# Tuning a Nanobody Against an MSMEG_0570 Family Protein

The target is an MSMEG_0570 family protein from Prosthecobacter.

Target sequence: MPAVHYTVELPDGTRRQCYSPSTVIHDHFKKGEVMPMKDFITRSRTALNAASERVRQRFGFACSSAMDQLSEIEGWGRSYPADQTVRIISL

Starting nanobody, numbered sequentially along the chain: DVQLVESGGGLVQPGGSLRLSCAASGDVSSIIEMGWYRQAPGKQRELVATISKRGYTNYADSVKGRFTISRDNAKNTVYLQMNSLRPEDTAVYYCNALAYSYDKDLQLYWGQGTLVTVSS

Predicted structure:
């Protein structure tokens, strides 16, 4: 099960590298996509919970690293207005 | 590959404390998460605690408030501080690491275990 690193651009132009322990992230984002922060949070929650569940099914435990990444992303929701945009730079 | 060596197990009275250590070596930069599991005789191996590279932790309900997982990135070592130990905590404790393989696939590596016995 390959891990996926992906990079996003936050509304202020800051680029952050993100991590998923599963390729399921490709089902939720595409390179070049632009979306409101609130949509990015919601889709990230769905995707990273699914990725954590795949780790749990394979290895018997939820992936703390997936939840760590989700926690960071949810924190961005408190730092940026919900209607400002996030761009998927690479995936 | 990643190699894991546990230490710190032993015999302790109920209510006592132990600190387990797990030293990682080899391709340590590929590790994304480490954890502790335990297996009592005749039981399935069960989660105790995990910690991500950046310090995000997860605990089994049975150990919350009594056990603390931590890591020292400079030593590539994770610790399990076990307080208020009970007889039901008696088990072989295994360290594991979730890490990238050569082909960027996730692999789970296990140590050989350290015995903790909690008995009067």
């Amino acid at each position: 099960m390959p891990a996926v690193h992906y990079t996003v651009e936050l509304p202020d132009g800051t680029r952050r590298q993100c991590y998923s322990p599963s390729t399921v992230i490709h089902d939720h984002f595409k390179k070049g996509e632009v979306m409101p922060m609130k949509d990015f949070i919601t889709r990230s929650r769905t995707a990273l919970n699914a990725a954590s569940e795949r780790v749990r099914q394979r290895f018997g435990f939820a992936c703390s690293s997936a939840m760590d990444q989700l926690s960071e992303i949810e924190g961005w929701g408190r730092s940026y207005p919900a209607d400002q945009t996030v761009r998927i730079i690479s995936l | 590959d990643v190699q894991l060596v546990e230490s710190g197990g032993g015999l302790v009275q109920p209510g006592g404390s132990l600190r387990l250590s797990c030293a990682a070596s080899g391709d340590v930069s590929s590790i994304i998460e480490m954890g502790w599991y335990r297996q009592a005789p005749g039981k399935q191996r069960e989660l105790v605690a995990t910690i991500s590279k950046r310090g995000y932790t997860n605990y089994a309900d049975s150990v919350k408030g009594r056990f603390t997982i931590s890591r020292d990135n400079a030593k590539n070592t994770v610790y399990l501080q076990m307080n208020s130990l009970r007889p039901e905590d008696t088990a072989v404790y295994y360290c594991n690491a979730l890490a990238y393989s050569y082909d960027k696939d996730l692999q789970l590596y296990w140590g050989q275990g350290t015995l903790v016995t909690v008995s009067s």

Every structure and binding outcome below is computed from modeled complexes of target and binder, not measured.

## The CDR3 tip and the target's first strand

The first mutant carries L106R, in CDR3. It gives a predicted loss against the starting design, which remains the working design. Binder L106 packs against the target's P21 and F59, while its backbone hydrogen-bonds to target M1 and R58. With arginine there, the model no longer places the residue with any confidence, so its new contacts cannot be read. A likely reason is that a charged side chain is a poor replacement for leucine in a greasy spot.

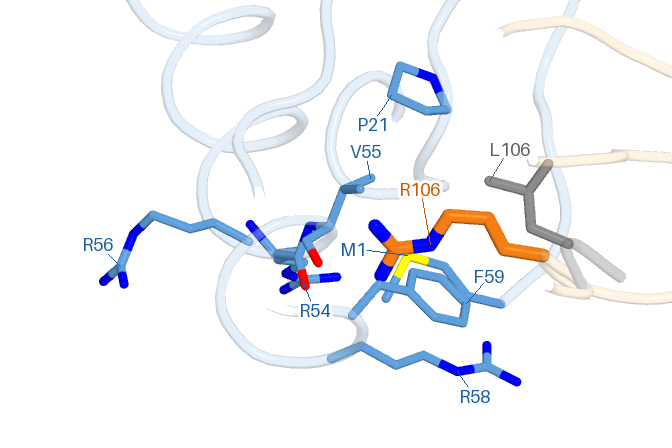
L106R laid onto the earlier design's pose, with the old side chain in gray, the new one in orange and the target's residues, including M1, P21, R58 and F59, in blue. In every panel, a dashed line is a polar contact in that particular model; the text counts only contacts that most of the models share.

The next mutant changes a nearby CDR3 residue, Y100E. This is a predicted gain, and E100 enters the working design. The original tyrosine lies against the target's A3, H5 and Y19. Glutamate gives up that packing but forms a hydrogen bond to H5. Elsewhere, binder Y56 now also touches target S71, and L106 loses its backbone hydrogen bond to M1. The gain probably reflects an acidic side chain suiting a histidine neighbor better than the aromatic ring did.

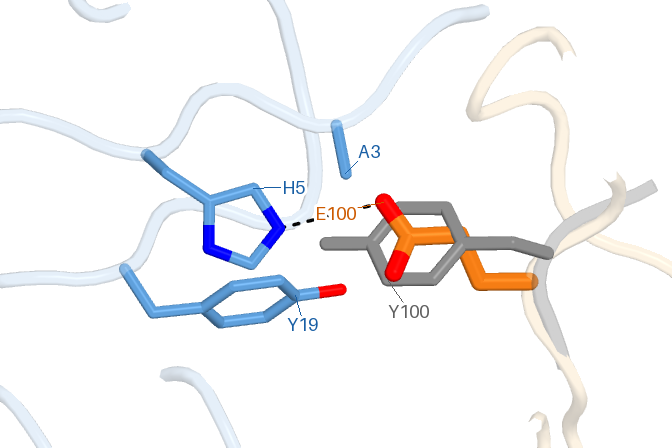
Y100E beside the target's A3, H5 and Y19.

## CDR1 and CDR2 along the target's serine loop and helix

Two mutations come together here: E33P in CDR1 and E100D in CDR3. The pair is a predicted loss, and the working design stays as it was. Binder E33 packs on target C63 and S64, and its side chain hydrogen-bonds to S65 and to the backbone of S64 and S65. Proline keeps only faint contact with this stretch. D100, meanwhile, rests on A3 and no longer hydrogen-bonds to H5. Hydrogen bonds from binder I32 and T50 to the serines also disappear. Proline's side chain has no polar group to replace glutamate's, which may explain part of the loss, but the pair does not show how much each mutation contributes.

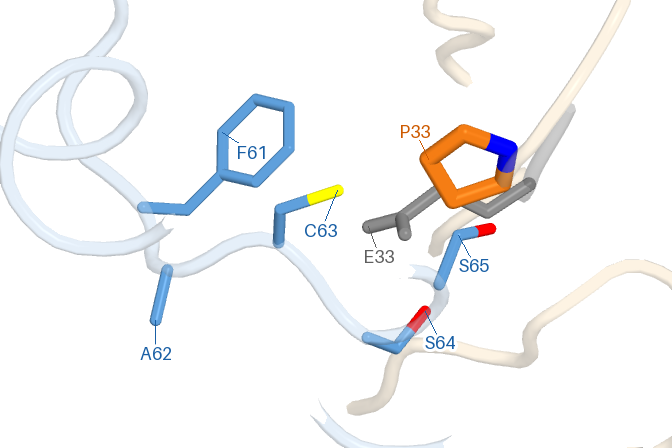
E33P facing the target's F61, A62, C63, S64 and S65.

The following mutant combines two CDR2 mutations, R54S and Y56A. It suffers a large predicted loss and is not kept. In the working design, binder R54 packs on target D68 and forms salt bridges with D68 and E72, while Y56 lies across S64, M67, D68 and S71. In the mutant, neither new residue has a position the model can be sure of. Serine has no charge to pair with the two acids and alanine has no ring to spread over the helix, so either change could be responsible.

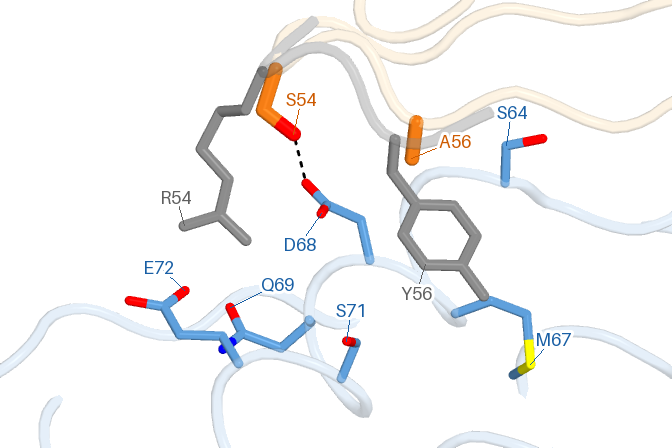
R54S and Y56A near the target's S64, M67, D68, S71 and E72.

R54 changes again in a mutant that pairs R54Q with L106M. The outcome is another large predicted loss, so both original residues stay. Glutamine is polar like arginine but neutral, and therefore cannot keep the salt bridges to target D68 and E72. Methionine is still hydrophobic at 106, where leucine packs on P21 and F59. The model is unsure of both replacements, and the lost charge is only the more obvious suspect.

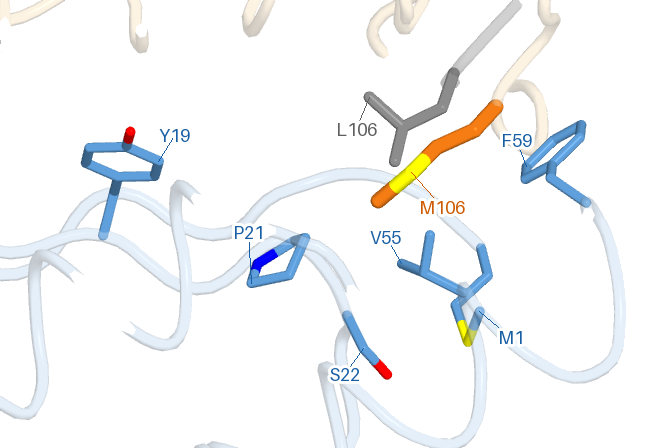
L106M near the target's M1, P21 and F59.

Y56F tests the CDR2 tyrosine alone. It is predicted to be neutral, and the working design keeps Y56. The two residues differ by a single hydroxyl group. Phenylalanine still packs on the target's M67, D68 and S71, losing only the contact with S64. This suggests that the aromatic ring matters more here than the hydroxyl.

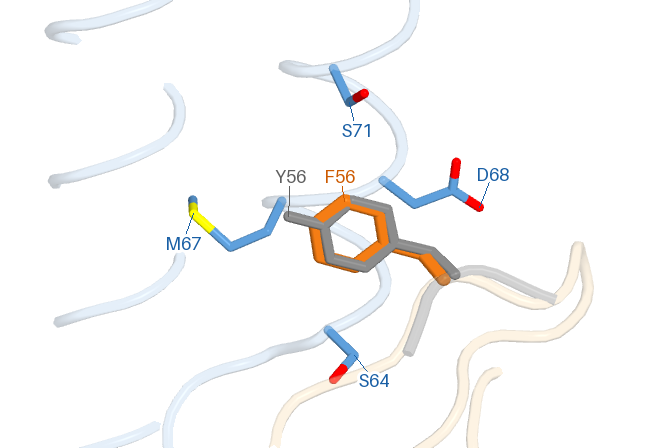
Y56F over the target's S64, M67, D68 and S71.

## CDR2 and CDR3 at opposite ends of the interface

The next mutant joins N58I in CDR2 with K104H in CDR3. Together they bring a predicted gain, and both are carried forward. Binder N58 makes only slight contact with target S64, whereas I58 packs on S64 and M67. At 104, the backbone pairing with target A3 survives the change. The side chain moves its packing from P2 to A3. E33 also gains a hydrogen bond to S64, E100 now packs on H5, and T50 loses its hydrogen bond to S64. Isoleucine's larger hydrophobic surface beside M67 is a plausible source of the gain, though histidine's share remains unknown.

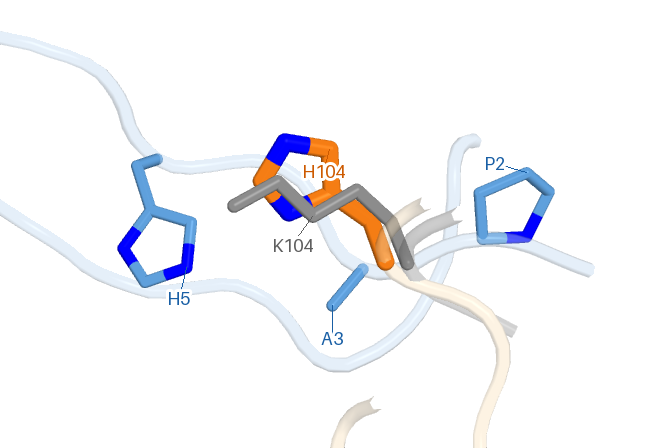
K104H near the target's P2, A3 and H5.

Y56I and L108V come next as a pair, one in CDR2 and one in CDR3. The mutant shows a large predicted loss, leaving the working design unchanged. Y56 packs on the target's M67, D68 and S71, while L108 packs on F59 and F61. The model finds no dependable placement for either new side chain. Isoleucine is hydrophobic but not aromatic, which may make it a weak stand-in for tyrosine. The shorter valine at 108 could also contribute.

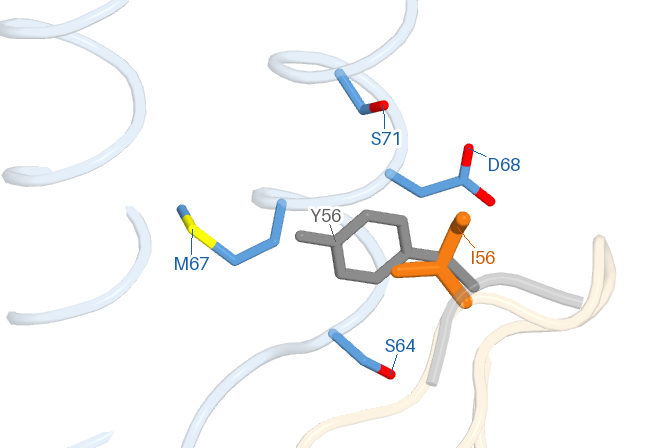
Y56I near the target's S64, M67, D68 and S71.

Another pair sets R54Y in CDR2 beside D105G in CDR3. This too is a large predicted loss, and neither mutation is kept. Binder R54 forms salt bridges with target D68 and E72; at the other end of the interface, binder D105 forms one with target R58. Neither replacement carries a charge, and neither is confidently placed. Losing charge pairing at both sites is a reasonable explanation, but the two effects cannot be separated.

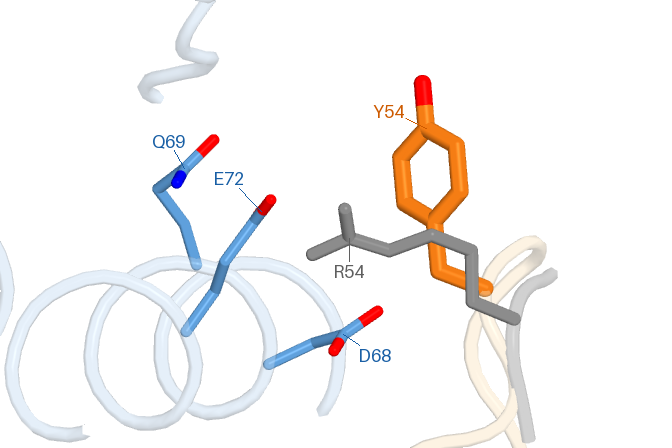
R54Y near the target's D68, Q69 and E72.

Position 105 changes once more in a mutant with two CDR3 mutations, D103P and D105N. It is a predicted loss, so D103 and D105 remain. D103 hardly meets the target to begin with, brushing P2, and P103 has no lasting contact at all. N105 gives up the salt bridge to target R58 and only grazes M1 and P2. Some contacts nearby improve: H104 packs on H5, and L106 packs on A3 and regains its backbone pairing with M1. They do not make up for the change. Asparagine's missing charge may be to blame, although proline could also disturb the loop.

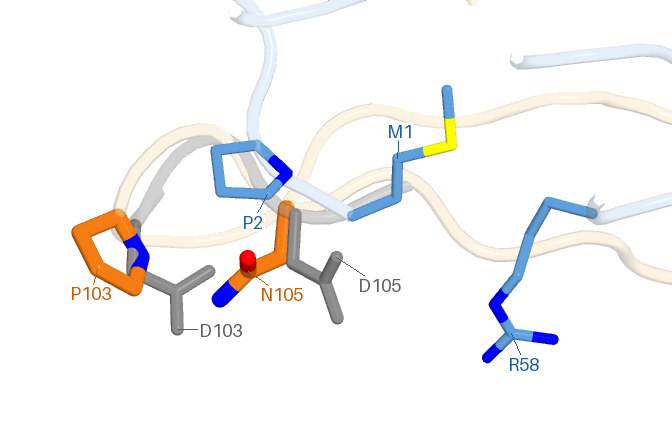
D103P and D105N near the target's M1, P2 and R58.

The next pair is I32K in CDR1 and H104L in CDR3. The result is a predicted loss, and the working design does not change. The contacts offer little explanation. K32 still packs on target Y19 and keeps its backbone hydrogen bond to S65. L104 keeps the backbone pairing with A3 and even adds packing on P2. The one contact lost elsewhere is E100's packing on A3, which seems too little to account for the outcome.

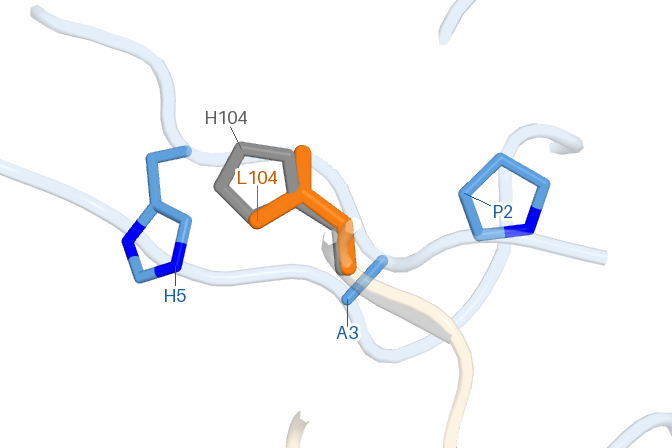
H104L near the target's P2, A3 and H5.

Y56V returns to the CDR2 tyrosine, this time with no other mutation. It brings a large predicted loss, and Y56 stays. Valine still packs on target M67 and D68 but no longer reaches S71. New contacts from I58 to A62 and from L98 to F61 do not rescue the mutant. Since phenylalanine is tolerated here and valine is not, the likely need is for a broad aromatic ring, not just any hydrophobic side chain.

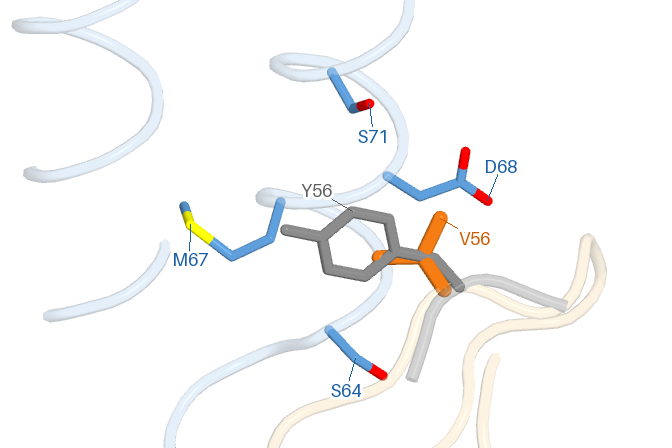
Y56V near the target's S64, M67, D68 and S71.

## The target's phenylalanines and the neighboring loop

L98F enlarges a hydrophobic CDR3 residue. It is a predicted gain and joins the working design. Binder L98 packs on target F59 alone, while F98 packs on V55, F59, A62 and C63. The surroundings shift as well: I32 touches C63, R45 touches F61, and T50 regains its hydrogen bond to S64. In exchange, I32 and E33 each lose a hydrogen bond to S65, and R54 no longer packs on D68. The larger aromatic side chain probably helps by covering more of this hydrophobic patch.

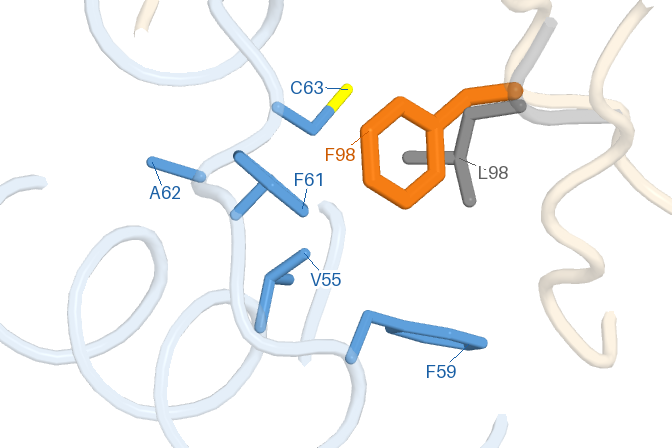
L98F among the target's V55, F59, F61, A62 and C63.

Two acidic residues change length in the next mutant: E33D in CDR1 becomes shorter, and D105E in CDR3 becomes longer. The pair yields a large predicted gain, and both mutations are carried forward. D33 packs on target F61, S64 and S65, and its side chain hydrogen-bonds to S65 and to the backbone of S64 and S65. E105 still hydrogen-bonds to the backbone of M1 and now packs on P2, but its salt bridge with target R58 is gone. Nearby, framework Y37 gains hydrogen bonds to the backbone of G60 and A62, and L47 packs on A62. A few contacts from I32, R45 and R54 are lost. Both sites keep their negative charge, and the shorter acid may simply fit the serine loop better. The credit still belongs to the pair.

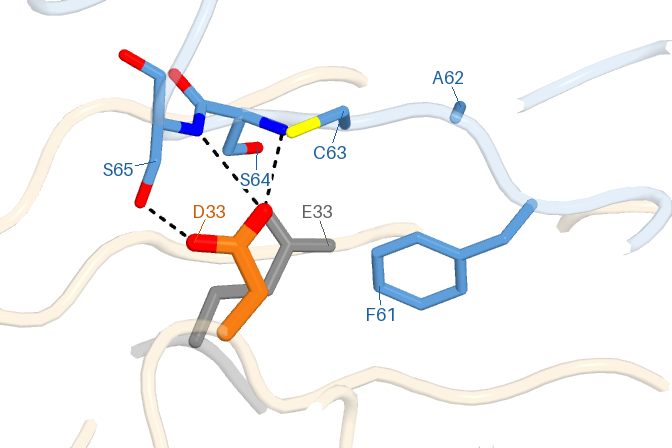
E33D facing the target's F61, A62, C63, S64 and S65.

## The outer face of CDR2

T57A trims a CDR2 side chain at the margin of the interface. The mutant is predicted to be neutral, and T57 is retained. Both threonine and alanine make only slight contact with target S64. With so little touching the target, the smaller side chain has little to lose.

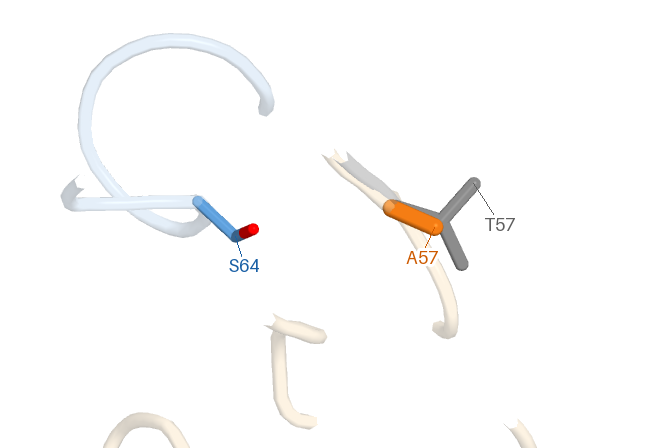
T57A near the target's S64.

K53R, also in CDR2, swaps one positively charged residue for another. It leaves predicted binding essentially level, so K53 stays. Neither lysine nor arginine makes lasting contact with the target, which fits the lack of effect.

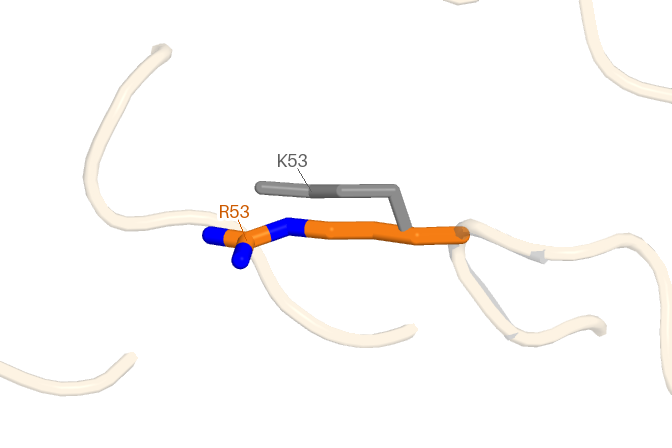
K53R, with no target residue close enough to be drawn.

The best design overall is therefore the mutant that brought in E33D and D105E on top of Y100E, N58I, K104H and L98F. It has a large predicted gain over the starting nanobody.

Final nanobody sequence: DVQLVESGGGLVQPGGSLRLSCAASGDVSSIIDMGWYRQAPGKQRELVATISKRGYTIYADSVKGRFTISRDNAKNTVYLQMNSLRPEDTAVYYCNAFAESYDHELQLYWGQGTLVTVSS

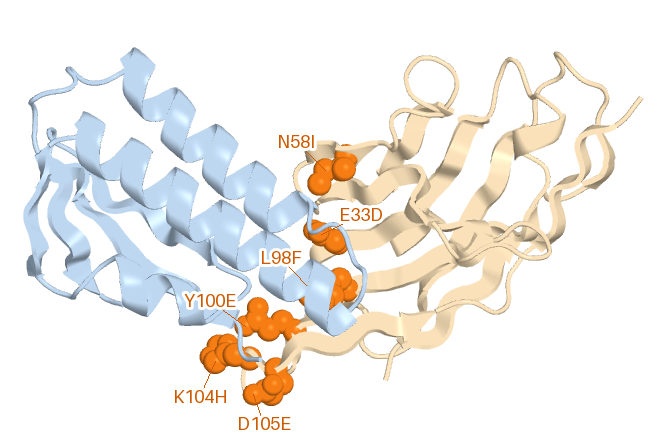
The whole final complex, with the target in pale blue, the binder in pale orange and the side chains that differ from the start as orange spheres.

## What this target wants from a binder

The predictions favor a binder that matches three different surfaces. Over the target's helix, position 56 needs an aromatic ring: tyrosine and phenylalanine perform alike, while valine alone brings a large predicted loss. Alanine and isoleucine fare as badly, though only in pairs. Position 54 appears to need arginine's positive charge opposite D68 and E72. Serine, glutamine and tyrosine all accompany large predicted losses, but always with a second mutation. Isoleucine at 58 is promising beside M67, tested only with K104H.

Around F59, F61 and A62, the predictions favor hydrophobic side chains. Phenylalanine at 98 is a gain in its own right. Leucine at 106 is preferred over arginine; methionine there and valine at 108 remain unresolved because each was paired with a mutation at a sensitive site.

Near the serine loop and the target's first residues, acidic side chains do well. Glutamate at 100 improves on tyrosine by itself. Aspartate at 33 and glutamate at 105 succeed together, while proline at 33 and the uncharged residues at 105 appear only in losing pairs. The salt bridge from 105 to R58 is evidently not essential, since the final design lacks it. Histidine at 104 sits in the best design, but its own effect is unproven.

The main things to avoid are a charge at 106, a small or non-aromatic side chain at 56 and, more tentatively, the loss of charge at 54. Positions 53 and 57 tolerate the changes tried and offer little predicted leverage.